The target was the bacterial integration host factor subunit beta, modeled with the sequence: MSISKKELIRRIAQRNGQDTKVIETILDDTLEEIYQSLKAGESVNLRNFGTFYIKVYPTSAKFKFNPSQRLRKLFNWSSSYKGDI

The starting binder was a nanobody with the sequence: QVQLQESGGGLVQAGGSLRLSCTTSGFTSSIIVVSWFRQAPGEEREFVGAIYTRDDSTYYADSVKGRFTISRDNAKNTFYLQMNSLKTEDTAVYYCAAFVRGLRGSDGLPLGFYWGQGTQVTVSS

Predicted structure:
């Protein structure tokens, strides 16, 4: 089960009393900036959410997301836990 | 774009040594890792070893550990593969490849691996 980008925008717009078009523009620009940052090899750290980054290996590279402590608490995890998920 | 050119290949007797060079140009400060690969006729391309540009840490395939060493000279934008105690099994075309962080914008440098043309190494018994 997933929500769409449209539903996400609708919920944000309702919370803020804003036009959905305004929210869509800001969200699209946010996503584009994250894309451009990752392309340039920069990480994007969103406090209380997580960090988007690229992990580079000798033979490959991968896009990664490291959840914040706030997200890890949803599953009762800590940042010091390094075991299998 | 990032361009890589291998050199230093040739014919060498088993037990001998050879040093390959990988000269890089264009956006060289954006290179994150340089990896060496080899391919013998009819075989898949095989990882040989790599060097990270941040800290010069190196990694090697088990088949070459202790015999091959990777280094670089930043002043010359060149990476080296020193091959010692060569075996006939080391006969292949050797390639260098660089993983390069991209540049922002629609016309910016693409993120990814950039490859050289290869250099032949032939080890005779």
């Amino acid at each position: 089960m997933s929500i769409s980008k449209k539903e996400l925008i609708r919920r944000i717009a309702q919370r803020n009393g804003q036009d959905t078009k305004v929210i869509e523009t800001i969200l699209d620009d946010t996503l584009e900036e994250i894309y451009q940052s990752l392309k340039a090899g920069e990480s994007v750290n969103l406090r209380n959410f997580g960090t988007f980054y690229i992990k580079v290996y000798p033979t490959s590279a991968k896009f990664k997301f490291n959840p914040s402590q706030r997200l890890r608490k949803l599953f009762n995890w800590s940042s010091s836990y390094k075991g299998d998920i | 774009q990032v361009q890589l050119q291998e050199s230093g290949g040739g014919l060498v007797q088993a037990g001998g040594s050879l040093r390959l060079s990988c000269t890089t140009s264009g956006f060289t400060s954006s290179i994150i890792v340089v990896s060496w690969f080899r391919q013998a006729p009819g075989e898949e391309r095989e990882f040989v070893g790599a060097i990270y540009t941040r800290d010069d840490s190196t990694y090697y395939a088990d088949s070459v550990k202790g015999r091959f060493t990777i280094s670089r000279d930043n002043a010359k934008n060149t990476f080296y593969l020193q091959m010692n105690s060569l075996k006939t099994e080391d006969t292949a075309v050797y390639y260098c490849a660089a993983f390069v962080r991209g540049l922002r914008g629609s016309d910016g440098l693409p993120l990814g691996f950039y490859w050289g043309q290869g250099t032949q190494v032939t080890v005779s018994s």

Both chains were numbered sequentially, without an antibody numbering scheme. The site on the target joined a largely polar helix end and adjoining loop (E33 to E42) to a more hydrophobic stretch of strands and loop (I54 to A61). The binder's CDR3 reached both parts, while CDR1, CDR2 and framework residues lay against target V56, P58 and T59. All structures were modeled, and every outcome was predicted from the modeled interface rather than measured.

## Variant 1

Mutating I to Y at position 32, in CDR1, reduced predicted binding. Both side chains rested on target V56, and the tyrosine added a hydrogen bond to the backbone of target G41, so the contacts did not explain the decline.

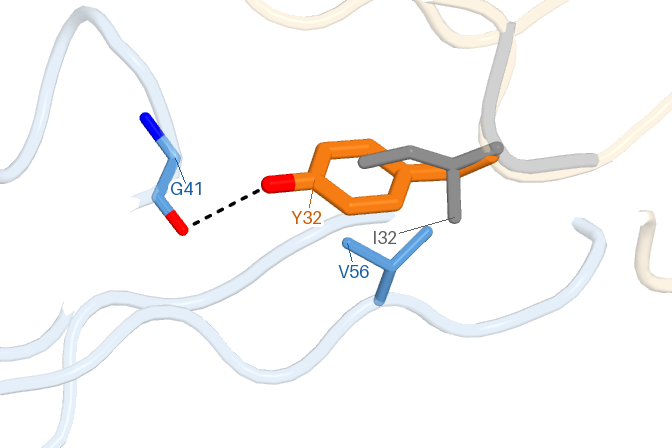
I to Y at position 32 beside target G41 and V56, with the old side chain gray, the new one orange and target residues blue. Here and below, any dashes link polar atoms that lie close in one sampled model; the text counts only contacts that most of the models share.

## Variant 2

Together, S to N at position 30, V to I at position 33 and G to D at position 108 were computed to be favorable and were carried forward. Of these residues, only I33 in CDR1 made steady contact, its extra carbon bringing it against target P58. Binder R104 also gained a hydrogen bond to target S37 and a salt bridge to target E42, while a backbone hydrogen bond to target K39 passed from binder G105 to S106. No single mutation could be credited.

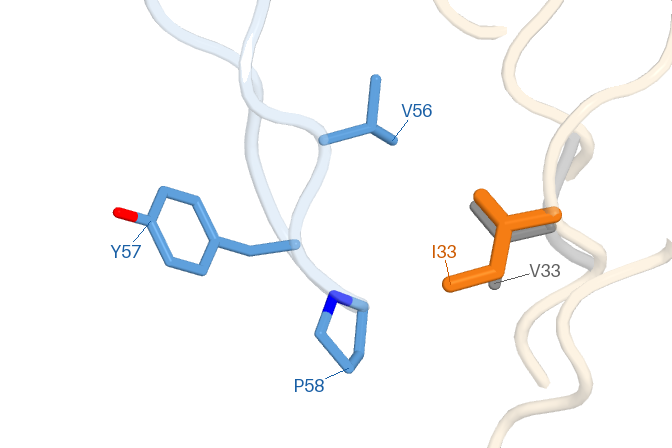
V to I at position 33, with target V56, Y57 and P58.

## Variant 3

With R to Q at position 104 and F to S at position 113, the design greatly underperformed in silico. These CDR3 mutations removed the charge paired with target E33 and E42 and the ring lying on target T59 and S60. The variant could not be placed reliably on the target.

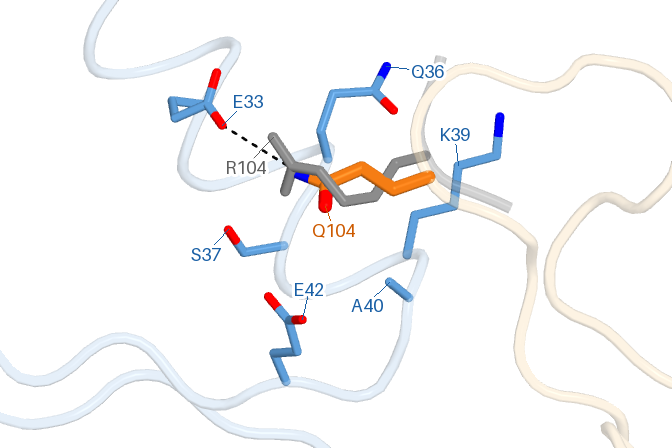
R to Q at position 104, near target E33, S37 and E42.

## Variant 4

Reverting I to V at position 33, alongside L to D at position 109, was computed to be unfavorable. The shorter valine lost its packing against target P58. In CDR3, D109 formed a salt bridge with target K39 as binder D107 lost its own, suggesting that one charge pair merely replaced another.

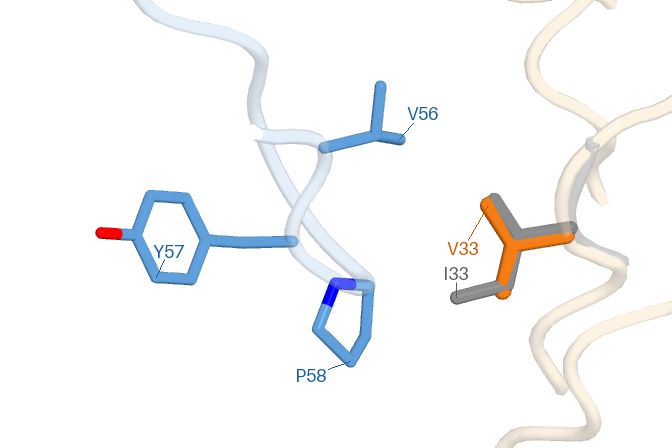
I to V at position 33, with target V56, Y57 and P58.

## Variant 5

Changing S to K at position 106 and D to F at position 107 reduced predicted binding. Target K39 lost both a backbone hydrogen bond and a salt bridge from these CDR3 positions. Removing an acid and adding a base probably made the loop a poorer partner for that lysine.

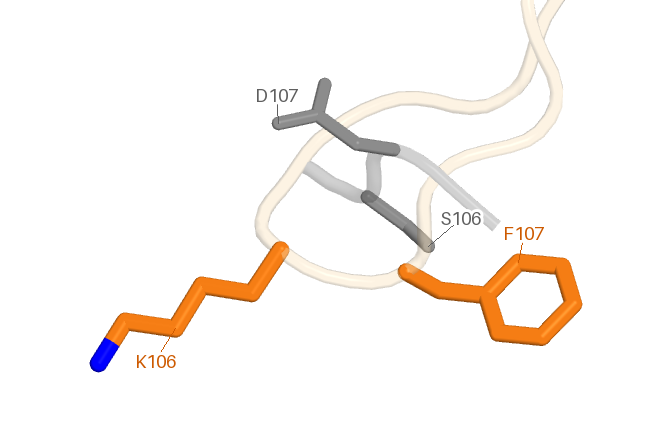
S to K at position 106 and D to F at position 107, with the old binder laid onto the new pose.

## Variant 6

The single mutation R to W at position 101 outperformed the best design so far in silico and was kept. This CDR3 residue retained its contacts with target A40 and G41 and now also reached I54 and V56. The broad indole ring probably covered nonpolar surface that arginine had left exposed, linking the two parts of the site.

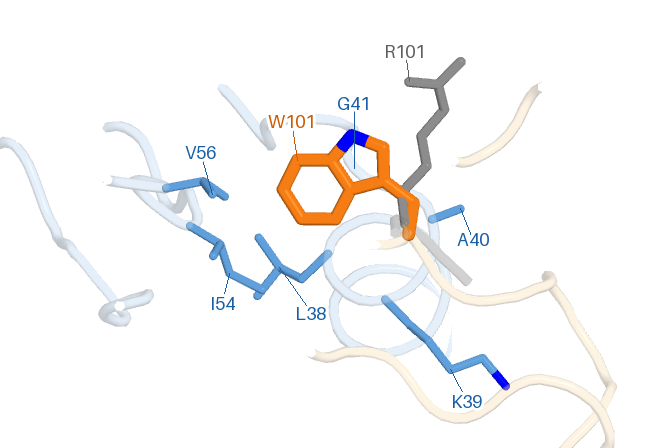
R to W at position 101, among target A40, G41, I54 and V56.

## Variant 7

After I to W at position 32 and Y to A at position 52, predicted binding was essentially unchanged, and the pair was not kept. Tryptophan met target V56 as isoleucine had, and the CDR2 tyrosine had only grazed the target. Binder Y59 gained contact with target P58.

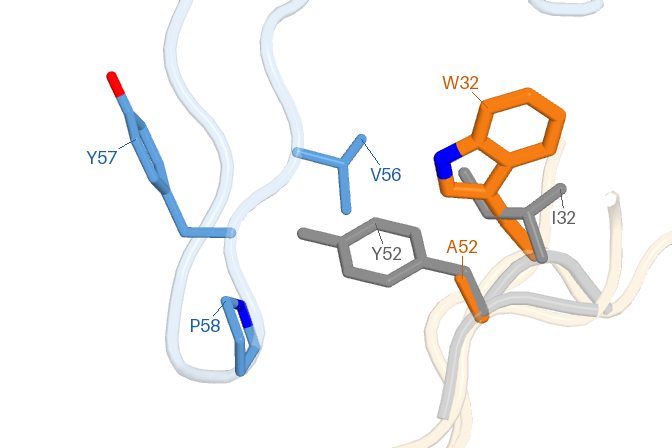
I to W at position 32 and Y to A at position 52, with target V56, Y57 and P58.

## Variant 8

Combining G to E at position 102, R to Q at position 104 and S to V at position 106 was computed to be strongly unfavorable. No reliable binding arrangement emerged. Binder G102 and S106 had held target K39 through their backbones, and R104 had bridged target E33 and E42, so all three mutations altered residues engaging the helix end.

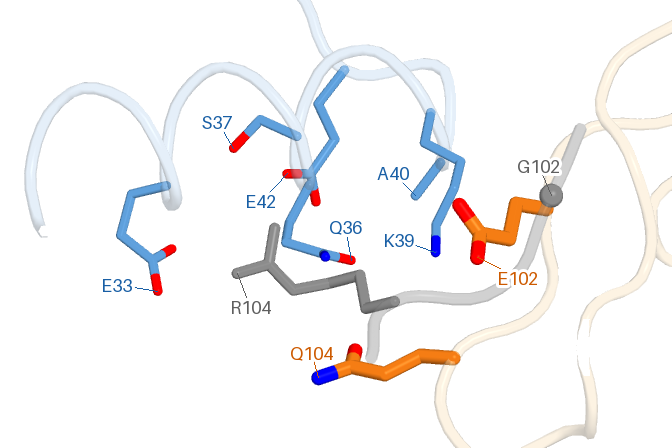
G to E at position 102 and R to Q at position 104, laid onto the earlier pose near target E33, K39 and E42.

## Variant 9

On its own, R to T at position 104 reduced predicted binding. Short, neutral threonine only brushed the target helix, giving up the salt bridges to E33 and E42, the hydrogen bond to S37 and the packing against Q36 and A40. Both reach and positive charge appeared to matter here.

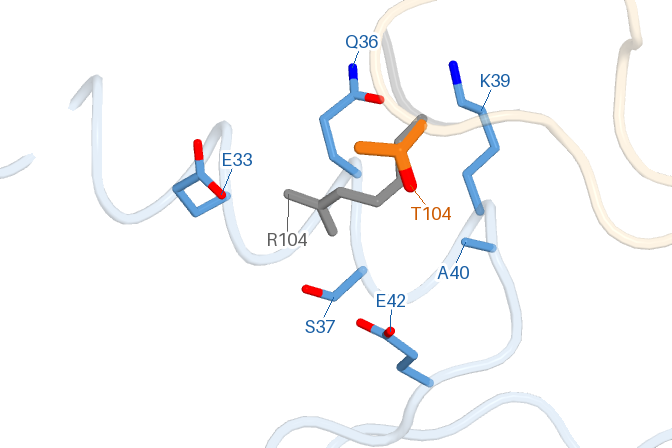
R to T at position 104, near target E33, Q36, S37 and E42.

## Variant 10

A variant with I to V at position 33, W to R at position 101 and L to P at position 103 underperformed markedly in silico. Valine made only glancing contact with target V56 to P58, and arginine did not reach target I54 or V56. Proline preserved the backbone hydrogen bond to target K39, so lost packing was a plausible cause, although loop strain could not be excluded.

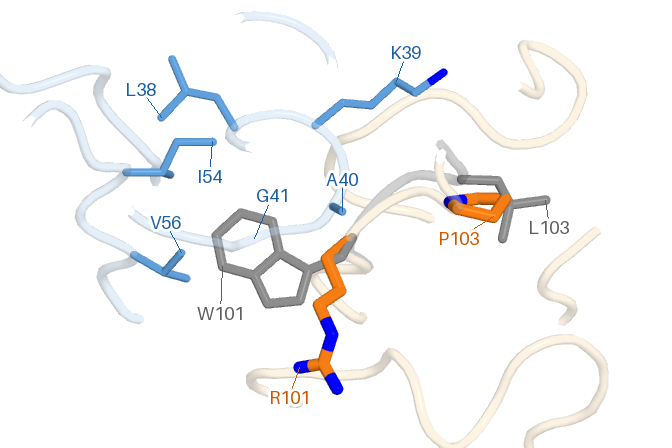
W to R at position 101 and L to P at position 103, near target K39, I54 and V56.

## Variant 11

Pairing I to Y at position 32 with I to L at position 33 improved predicted binding, and both were carried forward. Tyrosine lay against target V56, and leucine against target V56 and P58. Since the same tyrosine had been unfavorable alone in the starting design, its effect may have depended on its surroundings, or leucine may have outweighed it. The contacts did not account for the gain.

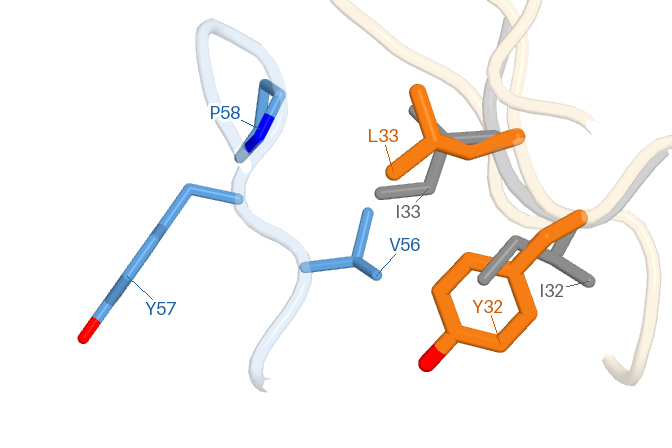
I to Y at position 32 and I to L at position 33, with target V56, Y57 and P58.

## Variant 12

The mutations Y to L at position 32, Y to L at position 52 and L to F at position 111 sharply reduced predicted binding. In CDR3, phenylalanine kept contact with target K39 and added I54, while binder L33 lost its packing against target V56. These modest shifts did not explain so large a decline.

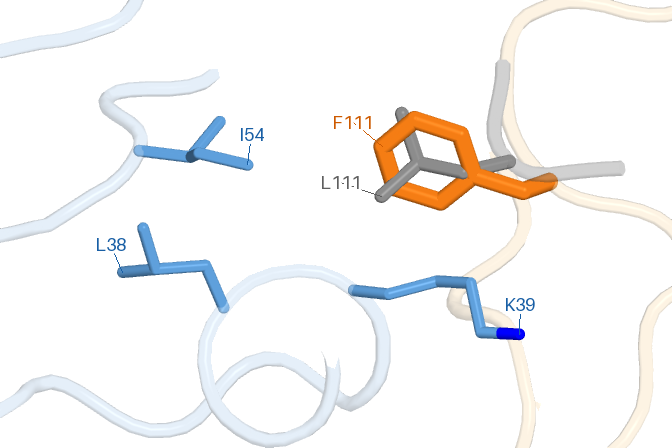
L to F at position 111, with target L38, K39 and I54.

## Variant 13

Introducing Y to W at position 32, S to F at position 35 and R to D at position 104 was computed to be highly unfavorable. The resulting complex was too uncertain to interpret. Aspartate would be expected to repel target E33 and E42, and phenylalanine lacked the hydroxyl with which binder S35 had bonded to the backbone of target P58.

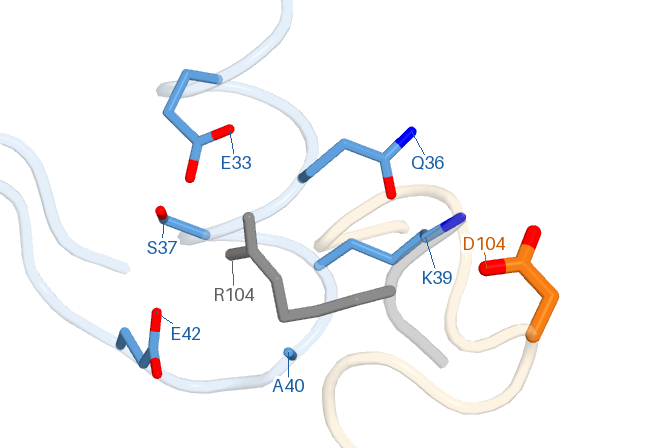
R to D at position 104, laid onto the earlier pose near target E33 and E42.

## Variant 14

With G to W at position 102, G to A at position 105 and F to W at position 113, predicted binding was greatly reduced. No dependable placement was found. The glycine backbones had bonded to target K39 and Q36, and the phenylalanine had covered target P58 to S60, so added bulk may have disrupted a close fit.

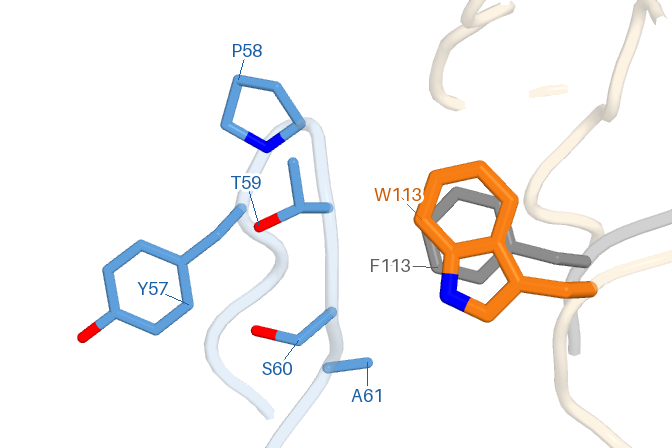
F to W at position 113, beside target Y57 to A61.

## Variant 15

Mutating L to T at position 103 was computed to be neutral, and the change was not retained. The hydrogen bond to target K39 came from this residue's backbone and survived, which probably explained the tolerance, although binder L111 lost its packing against that lysine.

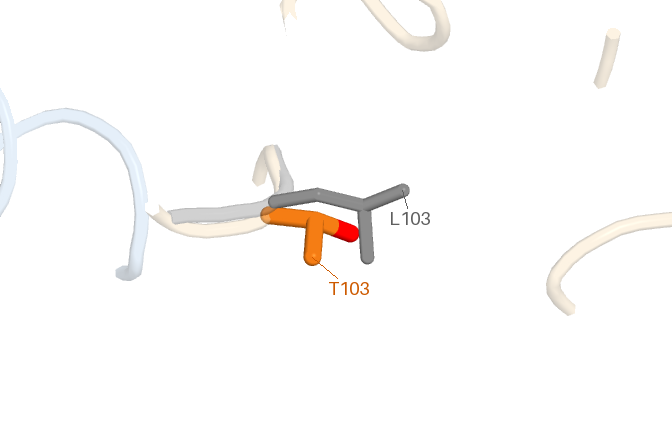
L to T at position 103 of the binder.

## Variant 16

The pair G to A at position 102 and L to G at position 111 underperformed substantially in silico. Alanine kept the backbone bond to target K39 and added packing there, while glycine surrendered the leucine's contact. Binder L103, G105 and S106 lost their backbone hydrogen bonds to target K39 or Q36, suggesting a shifted CDR3 loop. New contacts from binder Y52 to target V56 and P58 evidently did not compensate.

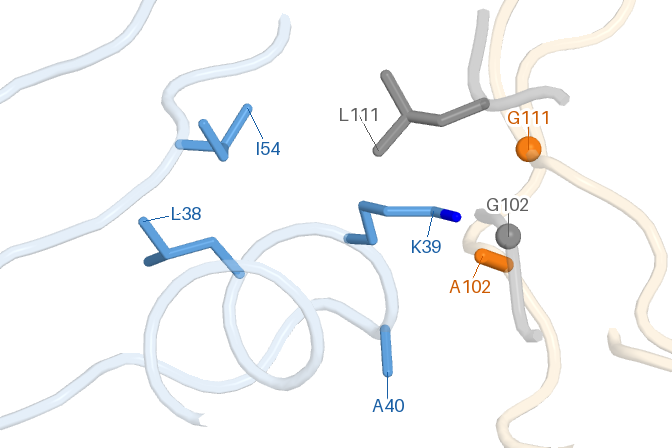
G to A at position 102 and L to G at position 111, near target K39 and I54.

## Variant 17

Changing F to I at position 99 and G to Y at position 105 steeply reduced predicted binding. Tyrosine added a hydrogen bond to target E33 and packing against Q36, but isoleucine no longer reached target A61. Binder D107 also lost its salt bridge to target K39, and binder F113 its contact with target S60, hinting at a wider disturbance of CDR3.

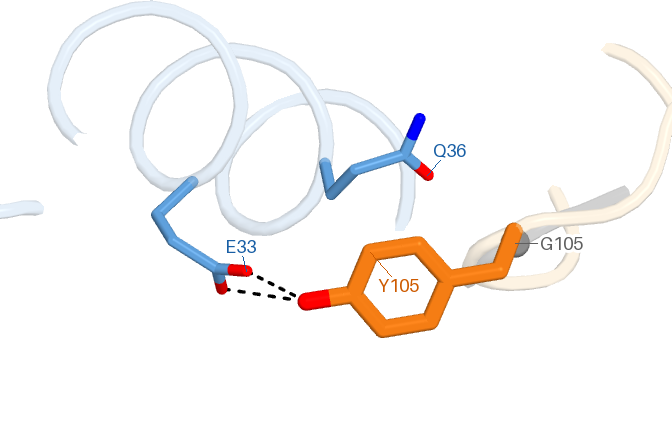
G to Y at position 105, with target E33 and Q36.

## Variant 18

Together, Y to F at position 32, R to L at position 104 and G to L at position 105 were computed to be very unfavorable. Phenylalanine stayed on target V56. Binder L104 still lay against target Q36 and A40 but could not supply arginine's salt bridges or hydrogen bond, and binder L105 lost the backbone bond to target Q36.

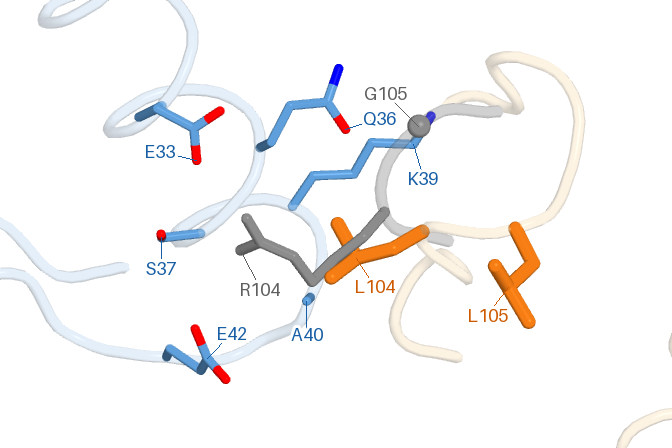
R to L at position 104 and G to L at position 105, near target E33, Q36 and E42.

## The final design

Variant 11 was the best overall, with a confidently modeled interface and greatly improved predicted binding relative to the start. It carried N30, Y32, L33, W101 and D108, giving the sequence: QVQLQESGGGLVQAGGSLRLSCTTSGFTSNIYLVSWFRQAPGEEREFVGAIYTRDDSTYYADSVKGRFTISRDNAKNTFYLQMNSLKTEDTAVYYCAAFVWGLRGSDDLPLGFYWGQGTQVTVSS

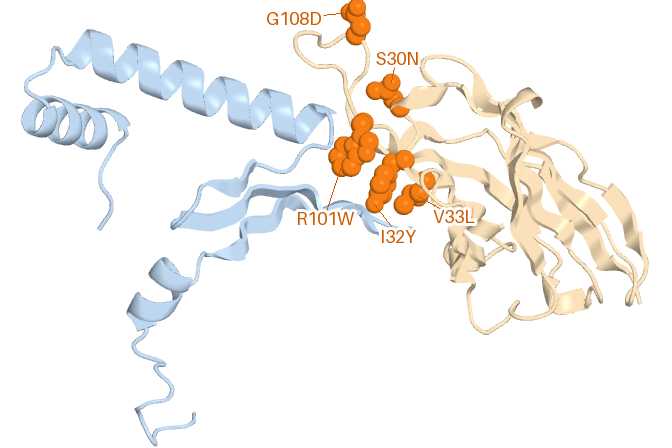
The final complex, with the target pale blue, the binder pale orange and side chains that differ from the start as orange spheres.

At the target's helix end, the predictions favored a long, positive side chain at binder position 104, with arginine bridging target E33 and E42. They also favored a CDR3 loop that held target K39 through backbone hydrogen bonds, an acid at position 107 and leucine at position 111, with glycines retained at positions 102 and 105.

On the target's strands and their connecting loop, the predictions favored hydrophobic coverage by the binder: tryptophan at position 101, the clearest single gain, and, on evidence from combined mutations, leucine or isoleucine at position 33 and phenylalanines at positions 99 and 113. Binder F37, F47 and A50 completed this surface, with the small, polar S35 bonding to the target backbone.

Binder position 103 tolerated threonine, and position 52 tolerated alanine alongside tryptophan at position 32. The predictions argued against replacing binder R104 or stripping contacts from target K39 and, less directly, against enlarging the two glycines or shrinking the hydrophobic side chains at positions 33, 99 and 113.